Swaps in a minibinder against thymidylate kinase

The target is thymidylate kinase from Pentapetalae.

Target sequence: MDGNLNCNVEGTRKESRGALIVLEGLDRSGKSSQCSRLVSYLEGQGISAELWRFPDRTTNVGQMISAYLSNTSQLDDHTIHLLFSANRWEKRSLMETKLKTGTTLIVDRYSYSGVAFSASKGLDIEWCKAPEIGLLAPDLKAAERGGYGDERYEKLDFQKKVAESYKTLHDVSWKVVDACQPIEDVEKQLQEIALDCVIECQKGKPLSPLLWSQ

Starting binder sequence: NDDDTITIPTEQLEQVGFSPSEIKKNKKFKNKQDFVLSVIDKLIEFLEARLKELKSSKDSDPQQINLVKYEIYGLKLLKALKKGKGKLPKFSQ

This is the structural model for those sequences.
Amino acid sequence: MDGNLNCNVEGTRKESRGALIVLEGLDRSGKSSQCSRLVSYLEGQGISAELWRFPDRTTNVGQMISAYLSNTSQLDDHTIHLLFSANRWEKRSLMETKLKTGTTLIVDRYSYSGVAFSASKGLDIEWCKAPEIGLLAPDLKAAERGGYGDERYEKLDFQKKVAESYKTLHDVSWKVVDACQPIEDVEKQLQEIALDCVIECQKGKPLSPLLWSQ
Amino acid sequence: NDDDTITIPTEQLEQVGFSPSEIKKNKKFKNKQDFVLSVIDKLIEFLEARLKELKSSKDSDPQQINLVKYEIYGLKLLKALKKGKGKLPKFSQ
């Protein structure tokens, strides 16, 4: 009879899980460094946290993905999309275990990168989402958006298509941070959003296995 | 339940290796997962044939052979993980 939903604002040990926090989008200013500093901040708050990246290049599938990315081989677009999906799926069980044992995961690129990149190559976006159904849904989705990625960087038509694909994936649940702010303000904003998310998950917010199905 | 089936565009089926006769008979799938599993099977079939072709040639690049092996492994792994049962494949050199 613990599930009296409603008014208990403090977490219990059985409800104290980590948050799945995903950072996505085009990034020319070192989003990876921002993710590392966010992890350090959370650890400084006494929160167990880890940095994850996709693709995870340390697995057998990840090694193939790394080879693909570095030599731009003529791999079928559907095949490579599915291999990126396999790379996320092979880590799903560990991700779930980490979250359920109280570790917050700061994830540098997730399913949204996979879908945006493949859709930008011309693959049907609903097909791109389909293999991802059943992965864990993040508790927080954050994206950076900077003004210097506009007209002055349109020399790369594909990256413009990727940015448009990301826009079609965003809804009101995304936290979009203006990357044109000073780096300190961007970091402070991310820290506040992430900490709020961790607190909500510690209060017993259930983990969702319904990525793209919601 | 039949109302929940999905129809896949012909050109997408062609791109992933369905034959004209398969497309004529098989435009609807039970759901998105069933379609994804079917595509995985078709791609594995194609890649296994390509691997056999590459291994039969003395001029083949060993790196290309290894890449195709990883592709097959990754697709088999994805299939097993999405189904949630059966043995996970092992990568063998």
């Amino acid at each position: 009879m613990d599930g009296n939903l409603n008014c208990n604002v403090e977490g219990t040990r059985k409800e104290s899980r980590g948050a799945l926090i995903v950072l996505e989008g085009l990034d020319r200013s070192g989003k990876s460094s921002q993710c590392s500093r966010l992890v350090s901040y959370l650890e400084g708050q006494g929160i167990s946290a880890e940095l994850w990246r996709f693709p995870d290049r340390t697995t057998n599938v990840g090694q193939m993905i790394s080879a693909y990315l570095s030599n731009t081989s003529q791999l079928d677009d559907h095949t490579i999309h599915l291999l990126f999906s396999a790379n996320r799926w092979e880590k799903r069980s560990l991700m779930e275990t980490k979250l359920k044992t109280g570790t917050t995961l700061i994830v540098d690129r997730y399913s949204y990168s996979g879908v945006a990149f493949s859709a930008s190559k011309g693959l049907d976006i609903e097909w791109c989402k389909a293999p991802e159904i059943g992965l864990l849904a993040p508790d927080l989705k954050a994206a950076e958006r900077g003004g210097y990625g506009d007209e002055r960087y349109e020399k790369l038509d594909f990256q413009k298509k990727v940015a448009e694909s990301y826009k079609t994936l965003h809804d009101v649940s995304w936290k979009v941070v203006d990357a044109c702010q000073p780096i300190e303000d961007v970091e402070k904003q991310l820290q506040e959003i992430a900490l709020d998310c961790v607190i909500e998950c510690q209060k017993g917010k259930p983990l969702s296995p319904l990525l793209w199905s919601q | 339940n039949d109302d929940d089936t999905i129809t896949i565009p012909t050109e997408q089926l062609e791109q992933v290796g369905f034959s004209p006769s398969e497309i004529k008979k098989n435009k609807k799938f039970k759901n998105k997962q069933d379609f994804v599993l079917s595509v995985i099977d078709k791609l594995i079939e194609f890649l296994e044939a390509r691997l056999k072709e590459l291994k039969s040639s003395k001029d083949s690049d060993p790196q290309q052979i290894n890449l195709v092996k990883y592709e097959i492994y990754g697709l088999k792994l994805l299939k097993a993980l999405k189904k949630g049962k059966g043995k996970l494949p092992k990568f063998s050199q």

All structures and binding effects described here are inferred by computation, and none has been measured.

The first variant is V39F/E71L, which our calculations indicate strongly disfavors complex formation. In the starting binder, V39 in helix 3 only grazes target L82 and W127, while E71 in helix 4 rests against target L75. The variant has no reliable modelled pose. A bulky ring at 39 or the lost charge at 71 could be responsible, but the two cannot be separated. The starting binder remains the working design.

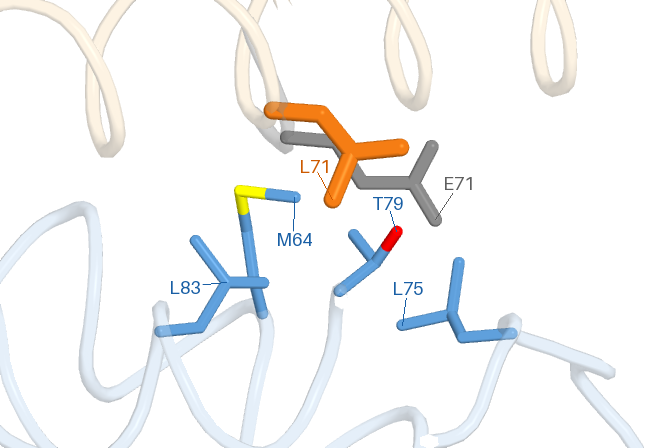
E71L near target M64, L75, T79 and L83, with the old side chain in gray, the new one in orange and target residues in blue. The close-ups each come from a single predicted structure, whose polar contacts are dashed; the discussion ignores those that don't recur across predictions.

L78Q is a large predicted loss for binding. Binder L78, in helix 4, sits against target L82, S85, A86 and W89, a mostly nonpolar patch. With glutamine there, the model finds no dependable placement for the binder, plausibly because a polar amide is costly to bury on that surface.

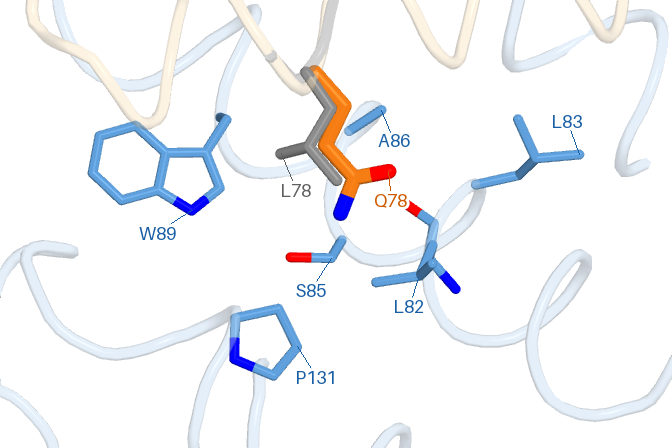
L78Q laid onto the earlier design's pose, with target L82, L83, S85, A86, W89 and P131.

L78E is evaluated next, and the computed call is strongly unfavorable. Glutamate brings a charge to the same patch, and again no trustworthy pose emerges. Together, the two swaps suggest that this site needs a hydrophobic side chain. L78 stays.

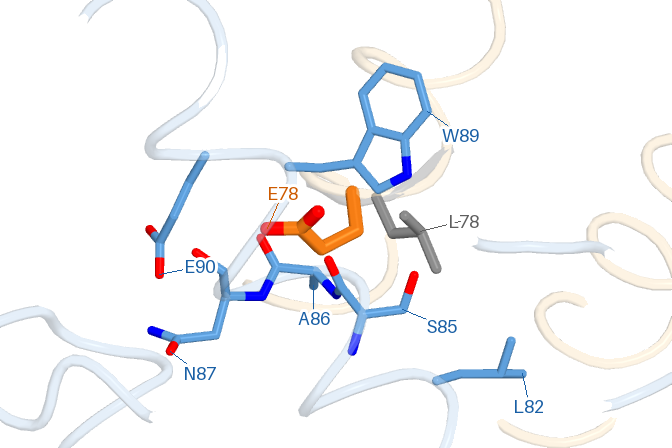
L78E laid onto the earlier design's pose, with target L82, S85, A86, N87, W89 and E90.

Introduced into the working design, V39T produces a predicted gain in binding. Where valine only brushed target L82 and W127, threonine packs against W127. It is about the size of valine but carries a hydroxyl, which may suit the polar edge of the tryptophan ring. V39T is carried forward.

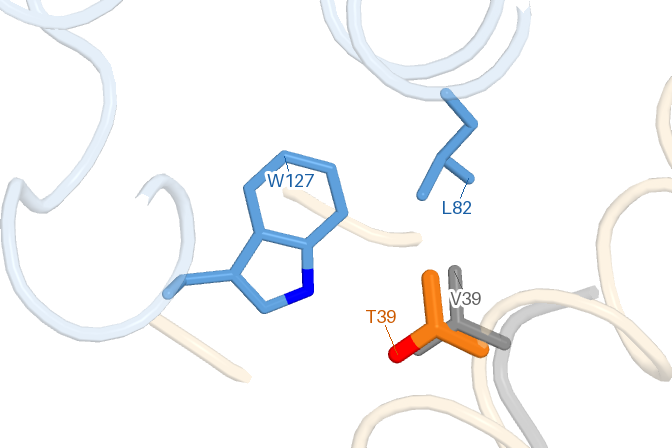
V39T with target L82 and W127.

Our calculations indicate that K82M favors complex formation. Binder K82, in helix 4, lies against target W89 and P131 and hydrogen-bonds to the backbone of P131 and I133. Methionine gives up those bonds but keeps the packing, and binder T39 gains a hydrogen bond to target W127. A flexible, uncharged chain probably fits between these rings without the cost of stripping water from a lysine. K82M joins the working design.

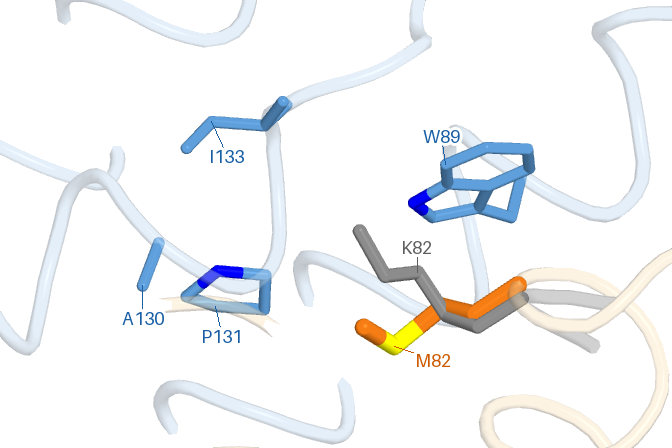
K82M with target W89, A130, P131 and I133.

E53Q is predicted to be about binding-neutral. Neither glutamate nor glutamine at this helix 3 position makes a lasting contact with the target, which likely explains why removing the charge matters little. The swap is not kept.

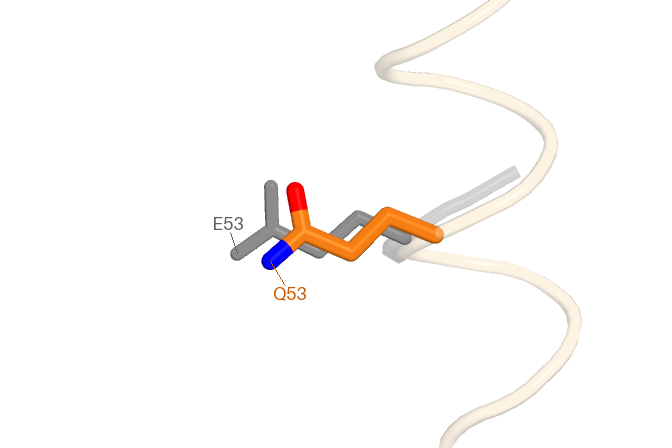
E53Q, with no target residue near enough to be drawn.

For Q12K, the computed call on binding is roughly neutral. Binder Q12, in helix 1, leans on target D124, and lysine keeps that contact while adding a salt bridge. Opposite charges suit each other, but competition from water may cancel much of the benefit. The working design is unchanged.

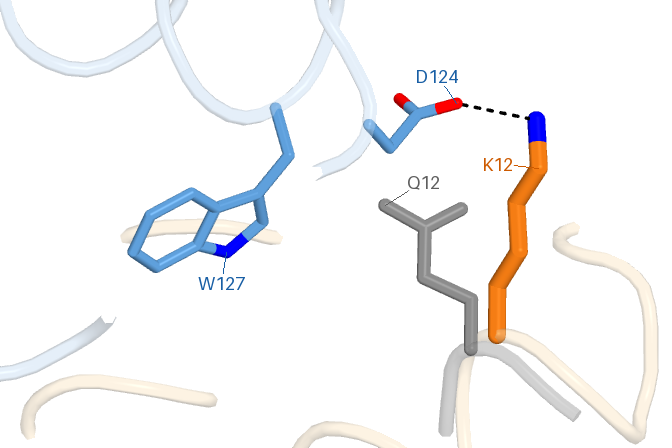
Q12K with target D124 and W127.

Placed in the working design, Q12D produces a large predicted loss in binding. The neutral glutamine gives way to a negative charge close to target D124. Repulsion is the likely cause, consistent with neutral and positive side chains both being tolerated here. The swap is dropped.

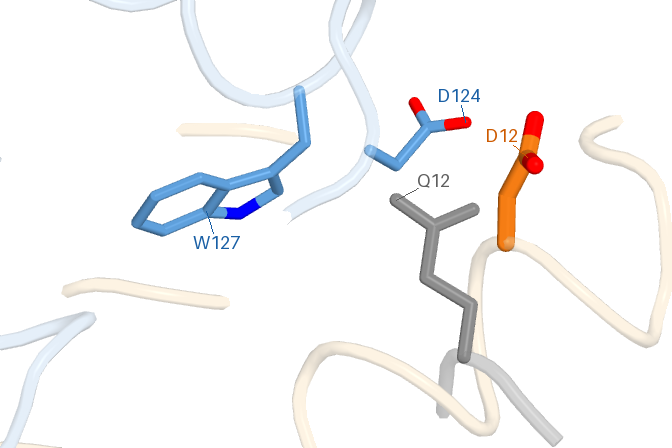
Q12D with target D124 and W127.

Our calculations indicate that L77N strongly disfavors complex formation. Binder L77, in helix 4, packs against target E90, and the asparagine variant cannot be placed with confidence. Even an acidic residue offers a stretch of nonpolar carbon, which the shorter, polar asparagine may cover poorly. Asparagine is also a weaker helix former. L77 stays.

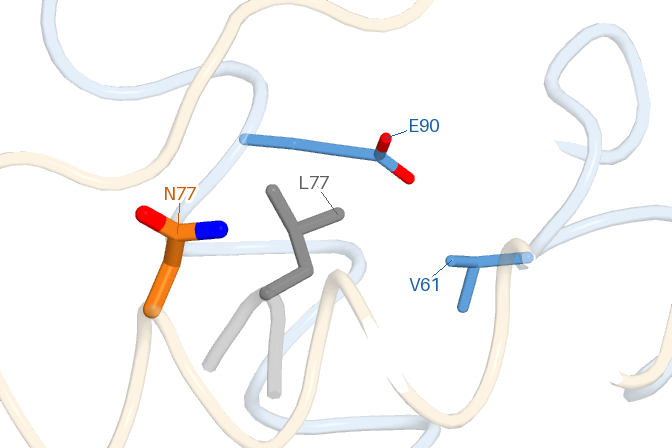
L77N with target V61 and E90.

F35Y/Y73F is a large computed loss for binding. The pair adds a hydroxyl in helix 3 and removes one in helix 4. Binder position 35 meets target W127 both before and after, and position 73 likewise stays on target V61. The contacts do not explain the loss, and the pair is set aside.

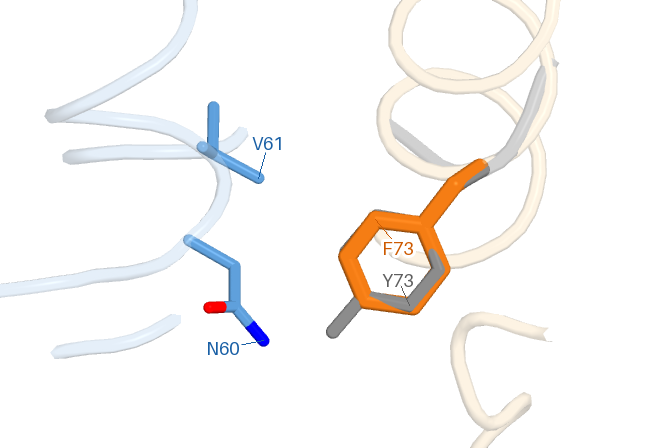
Y73F with target N60 and V61.

Q12K/F35Y is evaluated, and the predicted effect on binding is favorable. K12 adds a salt bridge to the existing contact with target D124, and Y35 rests on target W127 as phenylalanine did. Binder V16 now reaches W127, while T39 loses its packing there and binder Y70 leaves target N60. Since Q12K alone is about neutral, the gain may come from F35Y or from the combination. This also casts suspicion on Y73F in the previous variant, though that swap is not tested alone. Q12K and F35Y both enter the working design.

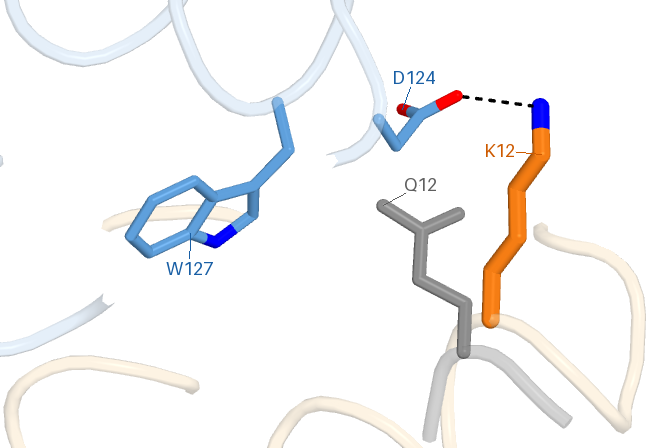
Q12K with target D124 and W127.

Added to the working design, L81Y/F91V produces a large predicted loss in binding. In helix 4, Y81 touches target W89 and E90 as leucine did, but the smaller V91 gives up the contact that the loop residue F91 made with target N60. Binder M82 also comes off target W89. New packing of binder V16 and L43 on target H78, and of T39 on W127, does not compensate. Crowding at 81 or lost coverage at 91 could each contribute, and neither swap is kept.

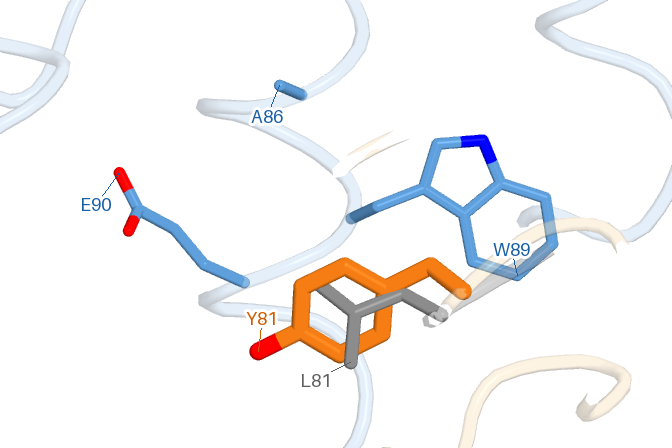
L81Y with target A86, W89 and E90.

Our calculations indicate that Q15D/E71Y strongly disfavors complex formation. Binder Q15, in helix 1, lightly touches target H78, G122, L123 and D124, whereas aspartate grazes only H78. Position 71 trades target L75 and T79 for M64, L75 and L83. Elsewhere, binder V16 moves from target W127 to H78, T39 packs on W127, binder L75 reaches target T79, and binder L67 loses target L75. An acid near D124 or a ring that shifts helix 4 might be the cause. The pair is dropped.

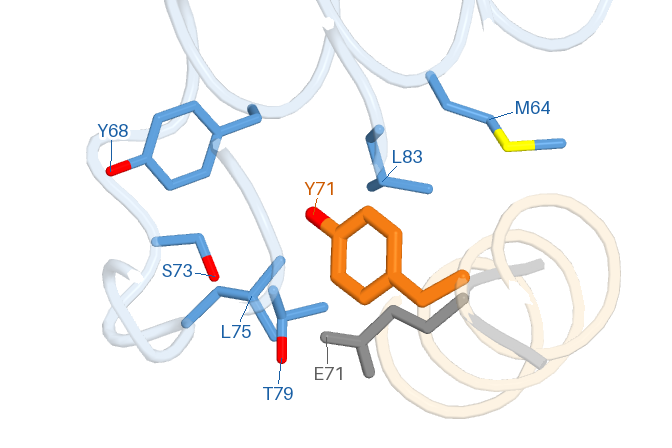
E71Y with target M64, Y68, S73, L75, T79 and L83.

L81K is a large predicted loss for binding. Binder L81 spans target W89 and E90, but lysine keeps only W89 and forms no salt bridge with E90. Binder V16 picks up target H78. Close nonpolar packing appears to matter more here than a complementary charge, so L81 stays.

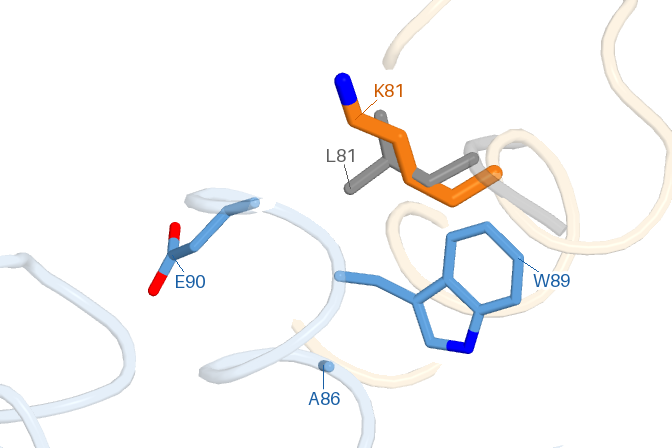
L81K with target A86, W89 and E90.

For L81G, the computed verdict on binding is strongly unfavorable. With no side chain, position 81 scarcely reaches target W89 and loses E90. Binder V16, L77 and L78 gain target H78, A86 and P131 respectively, while binder E71 and F91 lose target T79 and N60. Glycine probably leaves a gap and may loosen the helix, and it is not kept.

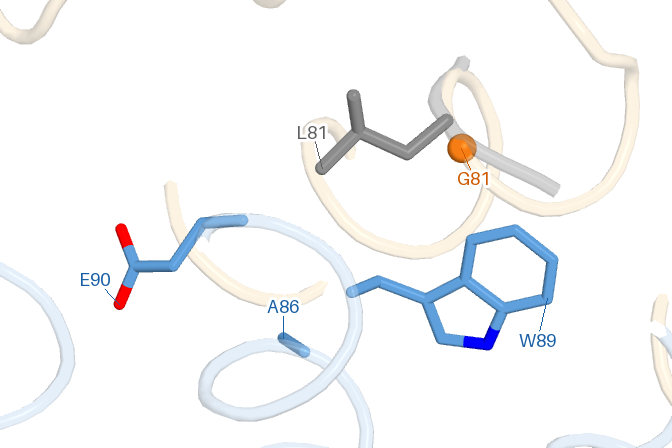
L81G with target A86, W89 and E90.

Introduced into the working design, L81Q produces a large predicted loss in binding. Glutamine holds target W89 but not E90, and binder M82 and F91 lose target W89 and N60. Binder V16, T39 and Y70 gain target H78, W127 and N60 respectively, without offsetting this. Aromatic, charged, minimal and polar replacements all fare badly, the aromatic one alongside another swap, which suggests that both leucine's shape and its hydrophobicity matter. L81 is retained.

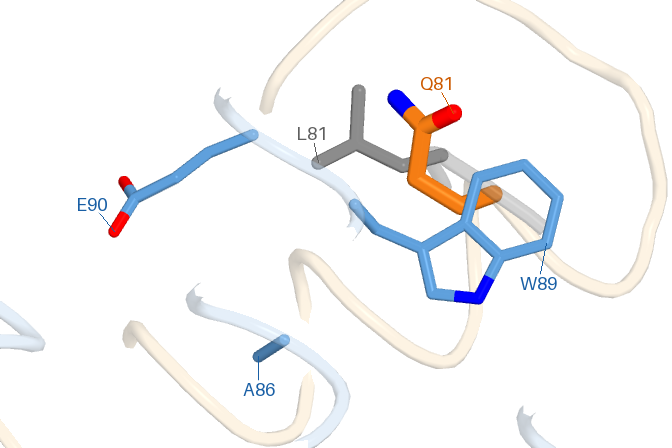
L81Q with target A86, W89 and E90.

The best design overall carries Q12K/F35Y/V39T/K82M. It is predicted to bind far better than the starting binder, and its interface is modelled with confidence.

Final binder sequence: NDDDTITIPTEKLEQVGFSPSEIKKNKKFKNKQDYVLSTIDKLIEFLEARLKELKSSKDSDPQQINLVKYEIYGLKLLKALMKGKGKLPKFSQ

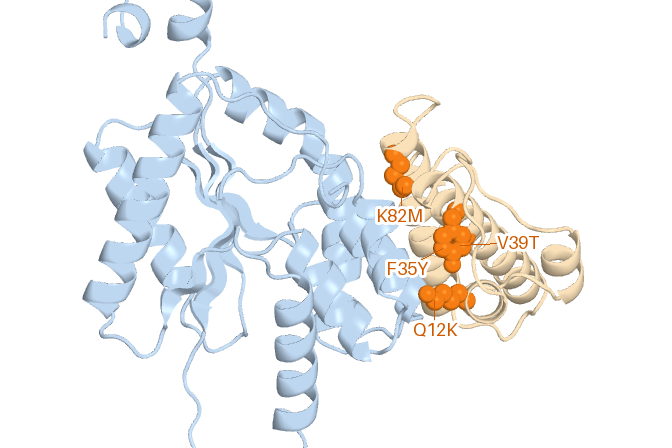
The final complex, with the target in pale blue, the binder in pale orange and side chains that differ from the start as orange spheres.

For this target, the predictions favor a nonpolar face on binder helix 4, with leucines at 77, 78 and 81 and methionine at 82 covering target L82, S85, A86, W89, E90 and P131. Around target W127, they favor a small, hydrogen-bonding threonine at binder position 39 and tyrosine at 35, the latter in company with a lysine at 12 that pairs with target D124. Binder V16 and V36 also pack on W127, and K32 forms a salt bridge with target E126, though these are untested. Binder E71, Y73 and F91 are best left alone, with the caveat that each is changed only in a pair.

The predictions argue against polar or charged side chains at binder positions 77, 78 and 81, against glycine at 81, and against an acid facing target D124. Neither an added salt bridge alone nor extra contacts elsewhere can be counted on to improve predicted binding.